How does a small protein grip a surface where aromatic and aliphatic side chains lie among acidic ones? Burying the greasy groups is favorable, but taking water away from a carboxylate is costly unless a polar partner replaces it. A site on a bacterial DUF4326 domain-containing protein poses this problem for a 64-residue minibinder.

Target sequence: MTAPRRVQRTRKAGQPGIPDGARYVGRPTRWGNPFRISHDRRGPVVHCPDGSELFGFADDANARDWAVAEFRVWIREPEQADLLAAARRALAGRDLACWCAVPAEGEPDHCHAAVLLQISNSPAEASS

Starting binder sequence: SEAEMIAELIANGISKYPARLIAHWLAEDNKKGPVTLKAIRKQFPDYDAELFKDGTANLRPKPQ

Here is the predicted structure of the unmutated complex.
Amino acid sequence: MTAPRRVQRTRKAGQPGIPDGARYVGRPTRWGNPFRISHDRRGPVVHCPDGSELFGFADDANARDWAVAEFRVWIREPEQADLLAAARRALAGRDLACWCAVPAEGEPDHCHAAVLLQISNSPAEASS
Amino acid sequence: SEAEMIAELIANGISKYPARLIAHWLAEDNKKGPVTLKAIRKQFPDYDAELFKDGTANLRPKPQ
């Protein structure tokens, strides 16, 4: 028995590119990070669920880390209680796939899928 | 504190997500020109946050 892992979805002709047994958690699925990143003259822009825009980040990595940190807080808010419960039922014990590159061994994973892995496989007594 | 700063920004009409970003950068501002950012914040309490290229926040007009 091995702990579930974060895996990468890859572009493959005629195929979804999702490793066997993995669940894709990117947009447009309900598991996607609602803190969406786009780019314009201001650099990377984080689009928040309430319509706010965040910008002026040092680089793409800074914006992405912020978007993931906000997702970590957001998914635990009372308004997301049904989504969180659904994630625990559907994602626990499964590898989670996203387009983001998988980090090297021992390196932190900067993908929102890492948040979902933690939340879905954590003891429920710490969460409501 | 950062939490108090977030609450102050929200009380002044800054949206929750920009408020958290601004408060974080103000907490880091001992490394940068905090007077300029603080002055902008005081002068434009009804603006949403905008980011400077050096990683500090700008305040954007609140009406979207």

All structures here are predicted, and every outcome is calculated from them rather than measured. Each round mutates the current lead, meaning the best binder so far, and is judged against it.

Problem: Round 1 makes p.Leu21Ile in the binder's second helix. What does an isomer of leucine do?

Solution: Predicted binding is weaker, so Leu21 stays. That leucine rests against target Leu54, Phe57 and Trp66, whereas the isoleucine variant cannot be placed reliably. Isoleucine is equally greasy but branches next to the backbone, which may suit both the helix and this patch less well.

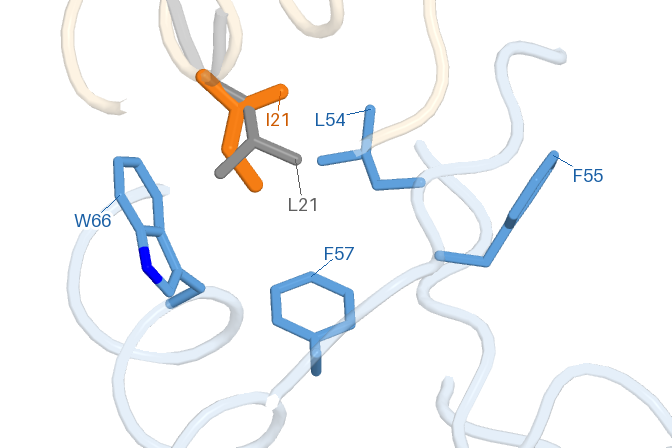
The p.Leu21Ile mutation beside target Leu54, Phe55, Phe57 and Trp66, with the old side chain gray, the new one orange and the target's residues blue. Only one of the repeated predictions is pictured each time, with dashes for its possible hydrogen bonds; the text follows the consensus of the predictions, so the two can differ.

Problem: Round 2 combines p.Pro18Glu and p.His24Met, both in the second helix. How does the pair fare?

Solution: The modelled interface deteriorates sharply, and both are dropped. In the lead, Pro18 lies against target Ser52 and Leu54, and His24 against target Trp66. The variant has no dependable binding arrangement. A charge beside Leu54 or the loss of a ring beside Trp66 could be responsible.

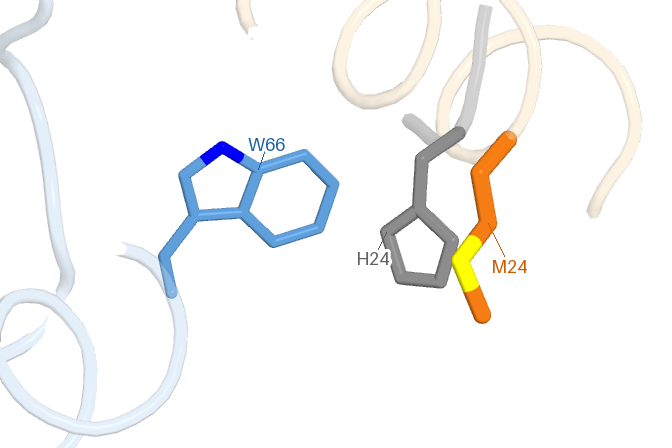
The p.His24Met mutation near target Trp66, with the variant overlaid on the earlier design's pose.

Problem: Round 3 tries p.Leu21Val. What follows from a smaller hydrophobic side chain?

Solution: The variant is inferior by the score and is set aside. Its position on the target is uncertain. Valine shares isoleucine's early branch and is shorter, so it probably struggles to reproduce leucine's contacts with target Leu54, Phe57 and Trp66.

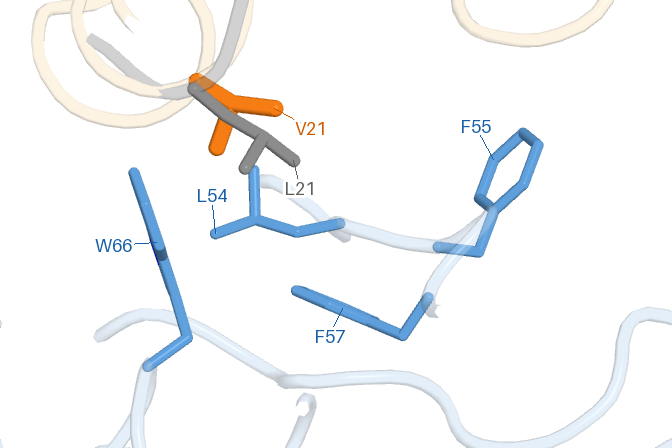
The p.Leu21Val mutation with target Leu54, Phe55, Phe57 and Trp66.

Problem: Round 4 introduces p.Glu50Val in the binder's first strand. Does removing this charge matter?

Solution: Predicted binding is essentially unchanged, and the lead keeps Glu50. Neither glutamate nor valine makes lasting contact with the target, which plausibly explains the indifference.

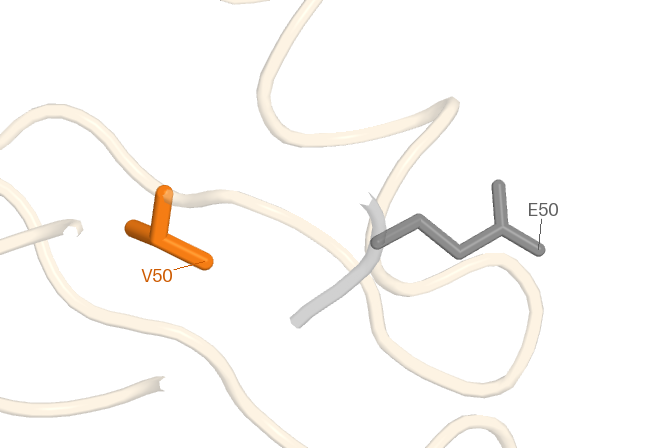
The p.Glu50Val mutation, with the old binder overlaid on the new pose and no target residue near enough to draw.

Problem: Round 5 pairs p.Gln43Arg in the third helix with p.Asn58Thr in the second strand. What is the effect?

Solution: The pair is predicted to boost binding, and both enter the current lead. Gln43 has no persistent partner, while the longer Arg43 just grazes target Phe55. Position 58 makes no lasting contact either way. Arginine's reach and positive charge may suit this acidic site, but so faint a contact explains little, and neither mutation can be credited alone.

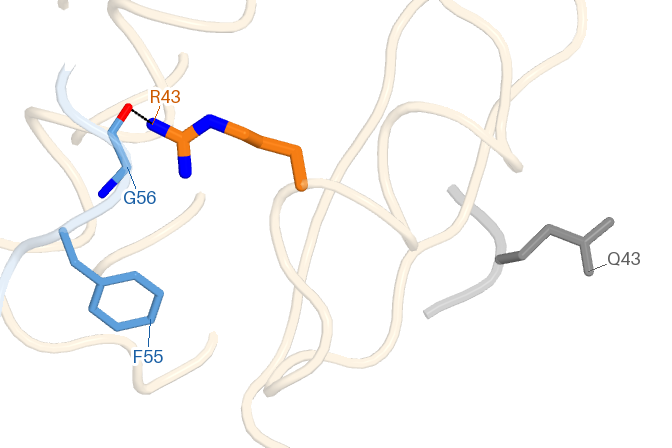
The p.Gln43Arg mutation near target Phe55 and Gly56, with the old binder overlaid on the new pose.

Problem: Round 6 makes p.Leu21His. How does a polar ring compare with leucine?

Solution: The modelled interface improves, and His21 is carried forward. It meets the same target residues as leucine: Leu54, Phe57 and Trp66. Elsewhere, binder Arg43 gains a hydrogen bond to the backbone of target Phe55. The flat imidazole may fit well among the aromatic rings and settle the binder into a better position. Like leucine, and unlike isoleucine or valine, histidine is unbranched at its first side-chain carbon.

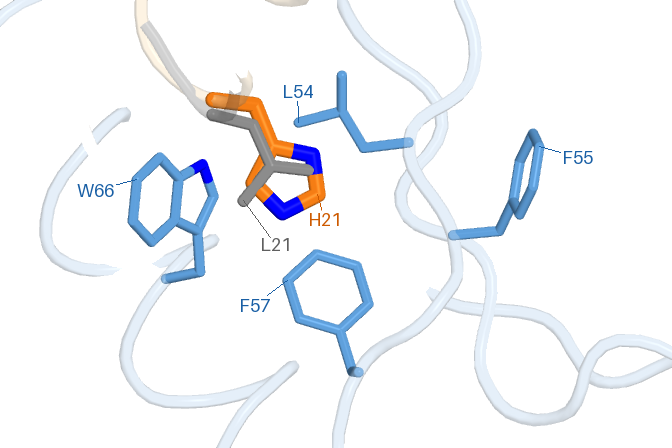
The p.Leu21His mutation with target Leu54, Phe55, Phe57 and Trp66.

Problem: Round 7 changes the second helix with p.Tyr17His and p.Arg20Gln. What happens to the prediction?

Solution: This variant is far less likely to bind, by the model, and is discarded. The lead's Tyr17 spreads across target Phe35, Cys48, Pro49 and Asp50, while Arg20 forms a salt bridge with target Glu70. No trustworthy complex emerges after the change. Histidine offers less surface and glutamine has no charge, so either loss could matter.

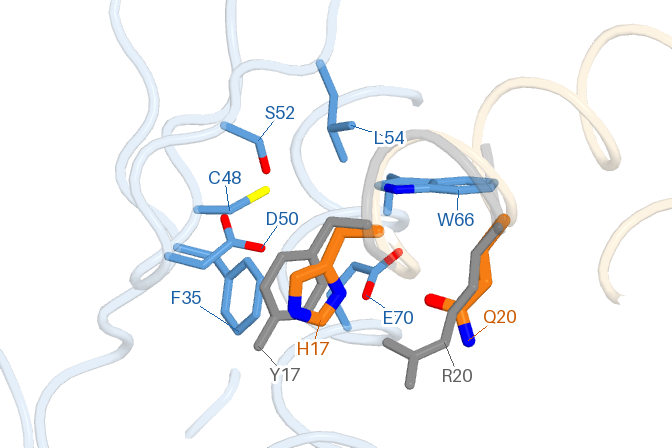
The p.Tyr17His and p.Arg20Gln mutations with target Phe35, Cys48, Asp50, Ser52, Leu54, Trp66 and Glu70.

Problem: Round 8 applies p.Lys16Met in the second helix and p.Arg43Lys in the third. How do they compare with the lead?

Solution: Together they are predicted to diminish binding, and neither is kept. The salt bridge from Lys16 to target Glu77 gives way to a glancing methionine contact. Lys43 still lies against target Gly56, but hydrogen-bonds to that residue's backbone instead of Phe55's. Binder Asp46 also replaces Pro45 against target Phe55. The lost charge pair is a plausible cause, though the rearrangement may contribute.

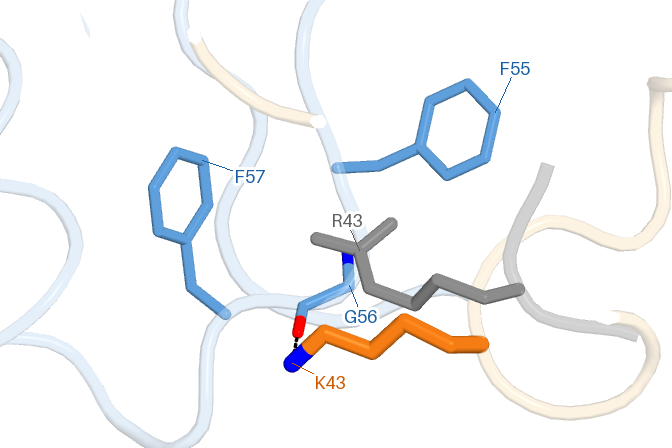
The p.Arg43Lys mutation with target Phe55, Gly56 and Phe57.

Problem: Round 9 adds p.Ala3Glu in the first helix and p.Lys32Glu in a loop. What do two more carboxylates do?

Solution: Predicted binding is stronger, and both join the current lead. Neither position touches the target consistently, before or after, so contacts do not explain the gain. An indirect effect on the binder's fold is possible, but unproven.

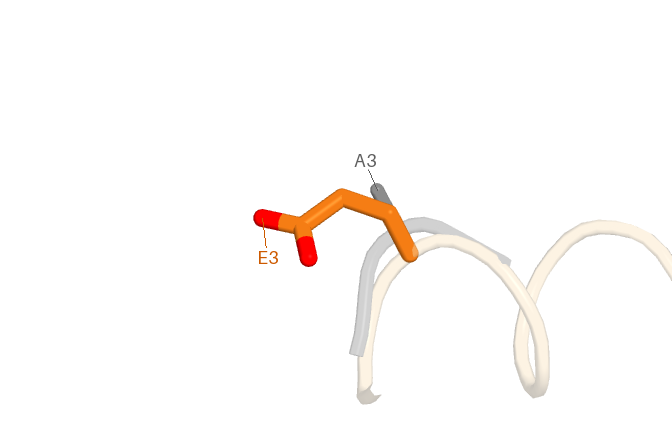
The p.Ala3Glu mutation, with no target residue close enough to show.

Problem: Round 10 combines p.Pro18Val with p.His24Phe. How do these hydrophobic replacements perform?

Solution: They are markedly inferior by the score, so the lead stands. Val18 keeps proline's contact with target Leu54 but loses Ser52, and Phe24 meets target Trp66 as histidine does. Binder Ser15 gains hydrogen bonds to target Asp50 and Ser52, which evidently do not compensate. This round alone cannot divide the cost between the mutations.

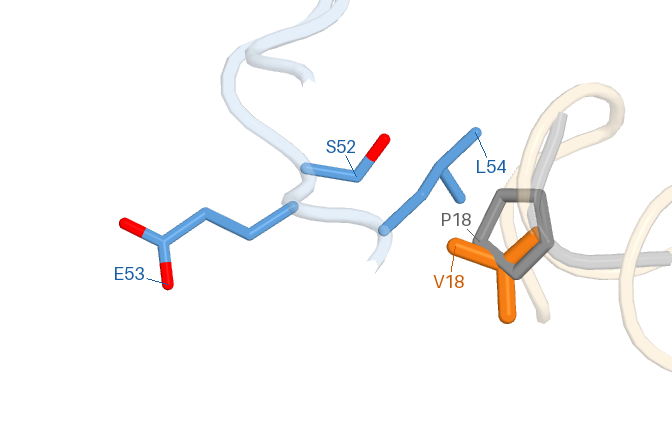
The p.Pro18Val mutation with target Ser52, Glu53 and Leu54.

Problem: Round 11 makes the neighboring mutations p.Arg20Ala and p.His21Tyr. What is the result?

Solution: Predicted binding is much weaker, and the pair is rejected. The model finds no convincing placement for the binder. Alanine cannot form the salt bridge to target Glu70, and tyrosine may be too large for histidine's place against target Leu54, Phe57 and Trp66. Arg20 is also missing in round 7, which casts suspicion on its loss without isolating it.

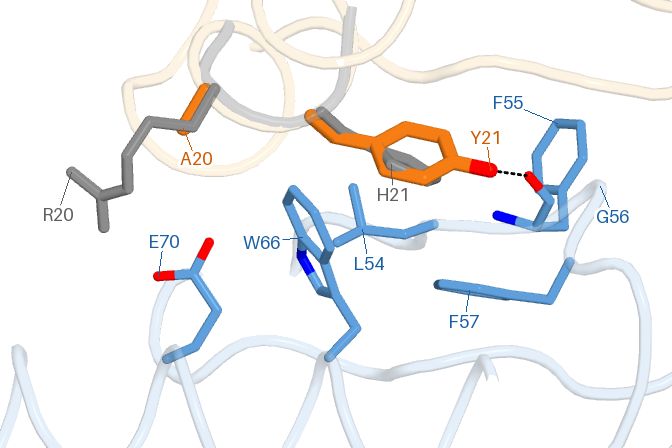
The p.His21Tyr and p.Arg20Ala mutations with target Leu54, Phe55, Gly56, Phe57, Trp66 and Glu70.

Problem: Round 12 tests p.Pro18Val alone. What does it do with His24 in place?

Solution: The modelled interface deteriorates greatly, so Pro18 remains. Again valine touches target Leu54 but not Ser52, and binder Ser15 bonds to target Asp50 and Ser52. Farther away, both the Arg43 hydrogen bond and the Pro45 contact with target Phe55 disappear. Proline's compact, rigid ring may set the angle at which the whole binder sits.

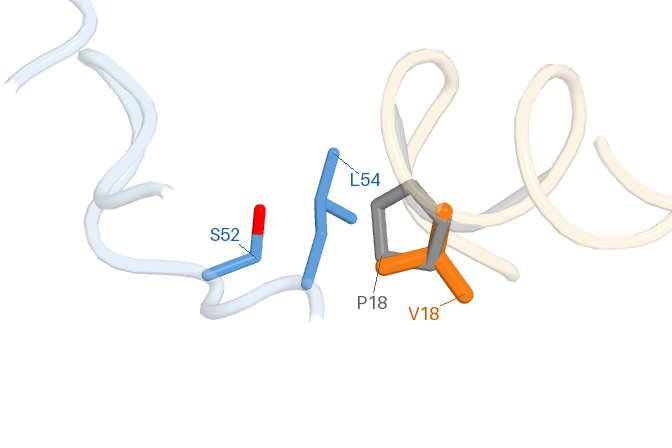
The p.Pro18Val mutation with target Ser52 and Leu54.

Problem: Round 13 couples p.Lys16Glu with p.Pro45Tyr, in the loop after the third helix. How does the model respond?

Solution: The variant is much less likely to bind, by the model, and goes no further. Its docking is unresolved. Glu16 puts a negative charge where lysine pairs with target Glu77, inviting repulsion. Tyr45 replaces a small ring resting on target Phe55 with a bulky one and frees the loop backbone. Either change could do the damage.

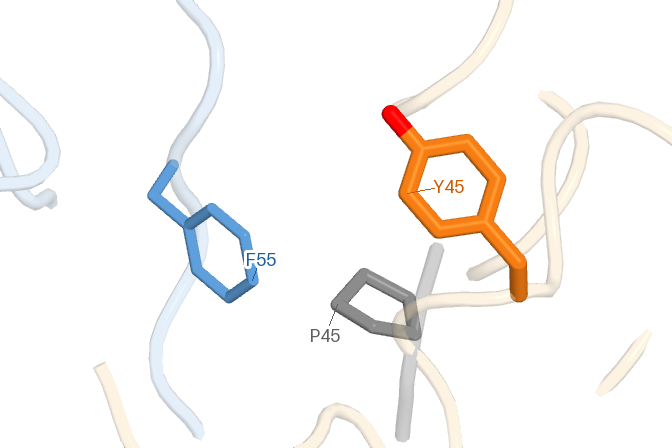
The p.Pro45Tyr mutation near target Phe55, with the variant superimposed on the earlier design's pose.

Problem: Round 14 joins p.Lys16Tyr to p.Pro18Val. What does this combination yield?

Solution: It is predicted to diminish binding substantially and is not adopted. Tyr16 only brushes target Glu77, with no salt bridge. Val18 again retains only target Leu54, while binder Ser15 hydrogen-bonds to target Ser52. Because valine alone causes a large drop, tyrosine's own cost is unknown, but it clearly offers no rescue.

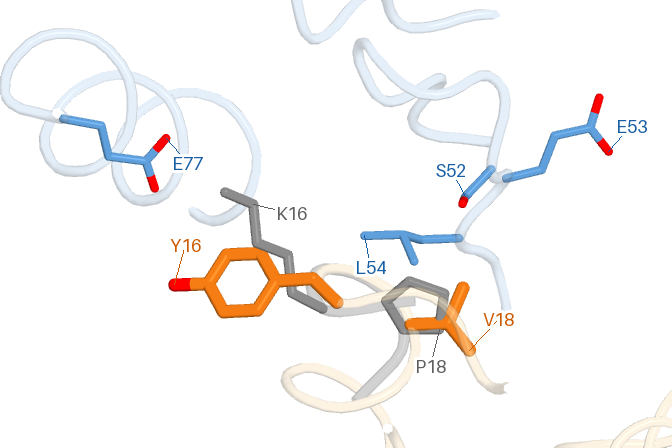
The p.Pro18Val and p.Lys16Tyr mutations with target Ser52, Glu53, Leu54 and Glu77.

Problem: Round 15 tests p.His24Phe alone. Can one aromatic ring stand in for another?

Solution: Predicted binding is far weaker, and His24 is retained. Both rings lie against target Trp66, so the contacts do not account for the drop. Histidine's smaller size or polar nitrogens may matter, a reading compatible with the methionine variant in round 2. Each mutation from round 10 is thus unfavorable by itself.

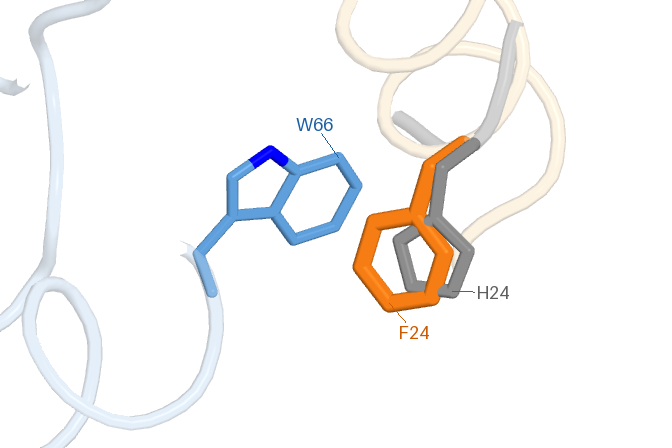
The p.His24Phe mutation beside target Trp66.

Problem: Round 16 brings together p.Pro18Ser and p.Arg43Asp. How do these short polar residues fare?

Solution: The variant is far inferior by the score, leaving the lead unchanged. It has no reliable bound arrangement. Serine lacks the ring that proline sets against target Ser52 and Leu54. Aspartate reverses the charge and lacks arginine's reach and donor groups for the target backbone at Phe55. Their separate effects are unresolved.

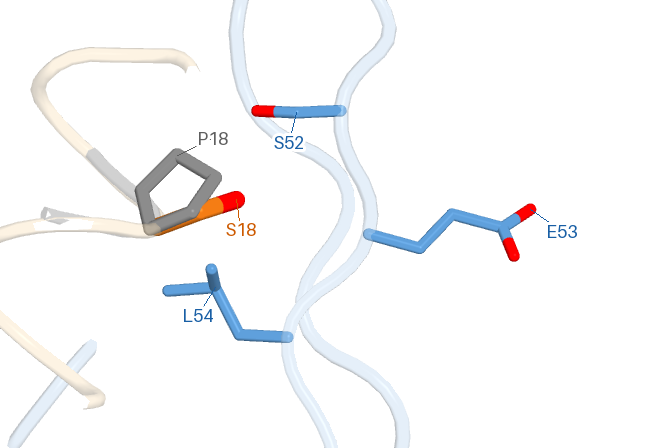
The p.Pro18Ser mutation with target Ser52, Glu53 and Leu54.

Problem: Round 17 makes p.Lys16Phe and p.Arg43His. What happens when rings replace two long basic side chains?

Solution: The modelled interface deteriorates severely, and neither mutation is taken up. The binder cannot be positioned with confidence. Phenylalanine cannot form a salt bridge with target Glu77, and histidine may be too short to copy arginine's contacts with target Phe55 and Gly56. Either or both could explain the result.

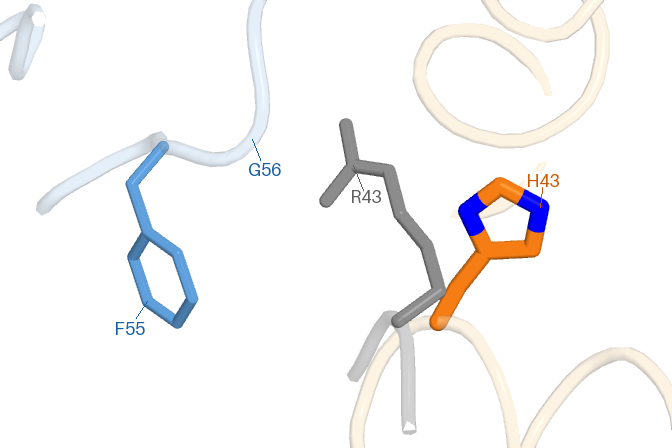
The p.Arg43His mutation near target Phe55 and Gly56, with the variant overlaid on the earlier design's pose.

The best design overall is the lead from round 9, carrying p.Ala3Glu, p.Leu21His, p.Lys32Glu, p.Gln43Arg and p.Asn58Thr. Its predicted binding is far stronger than the starting binder's, and its interface is modelled with confidence.

Final binder sequence: SEEEMIAELIANGISKYPARHIAHWLAEDNKEGPVTLKAIRKRFPDYDAELFKDGTATLRPKPQ

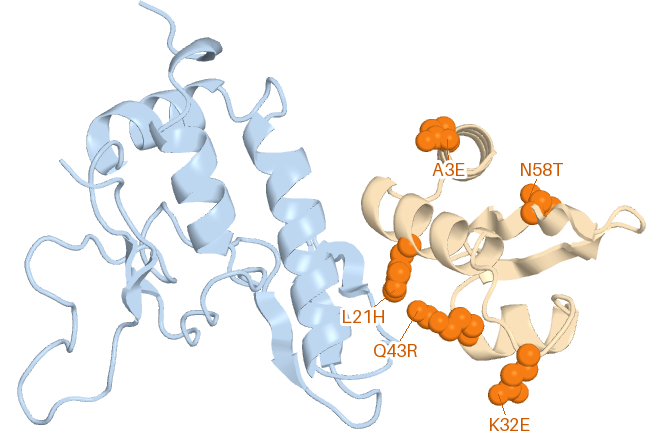
The whole final complex, with the target pale blue, the binder pale orange and side chains that differ from the start shown as orange spheres.

For this target, the predictions favor an interface carried by the binder's second helix. They favor Pro18 against target Ser52 and Leu54, His21 against target Leu54, Phe57 and Trp66, and His24 against target Trp66. Single mutations support these three choices, all compact rings.

The predictions also favor keeping the positive charges of Lys16 and Arg20 opposite target Glu77 and Glu70, and the broad ring of Tyr17 over target Phe35, Cys48, Pro49 and Asp50. Outside that helix, the long donor Arg43 reaches the backbone of target Phe55, and the small ring of Pro45 rests on the same residue. Evidence for these positions is less direct, since each is changed only alongside another.

The models disfavor isoleucine or valine at binder position 21, valine at 18, phenylalanine at 24, and combinations that remove either salt bridge. Although the site is rich in greasy side chains, the predictions favor close fit and paired charges over simply making the binder more hydrophobic.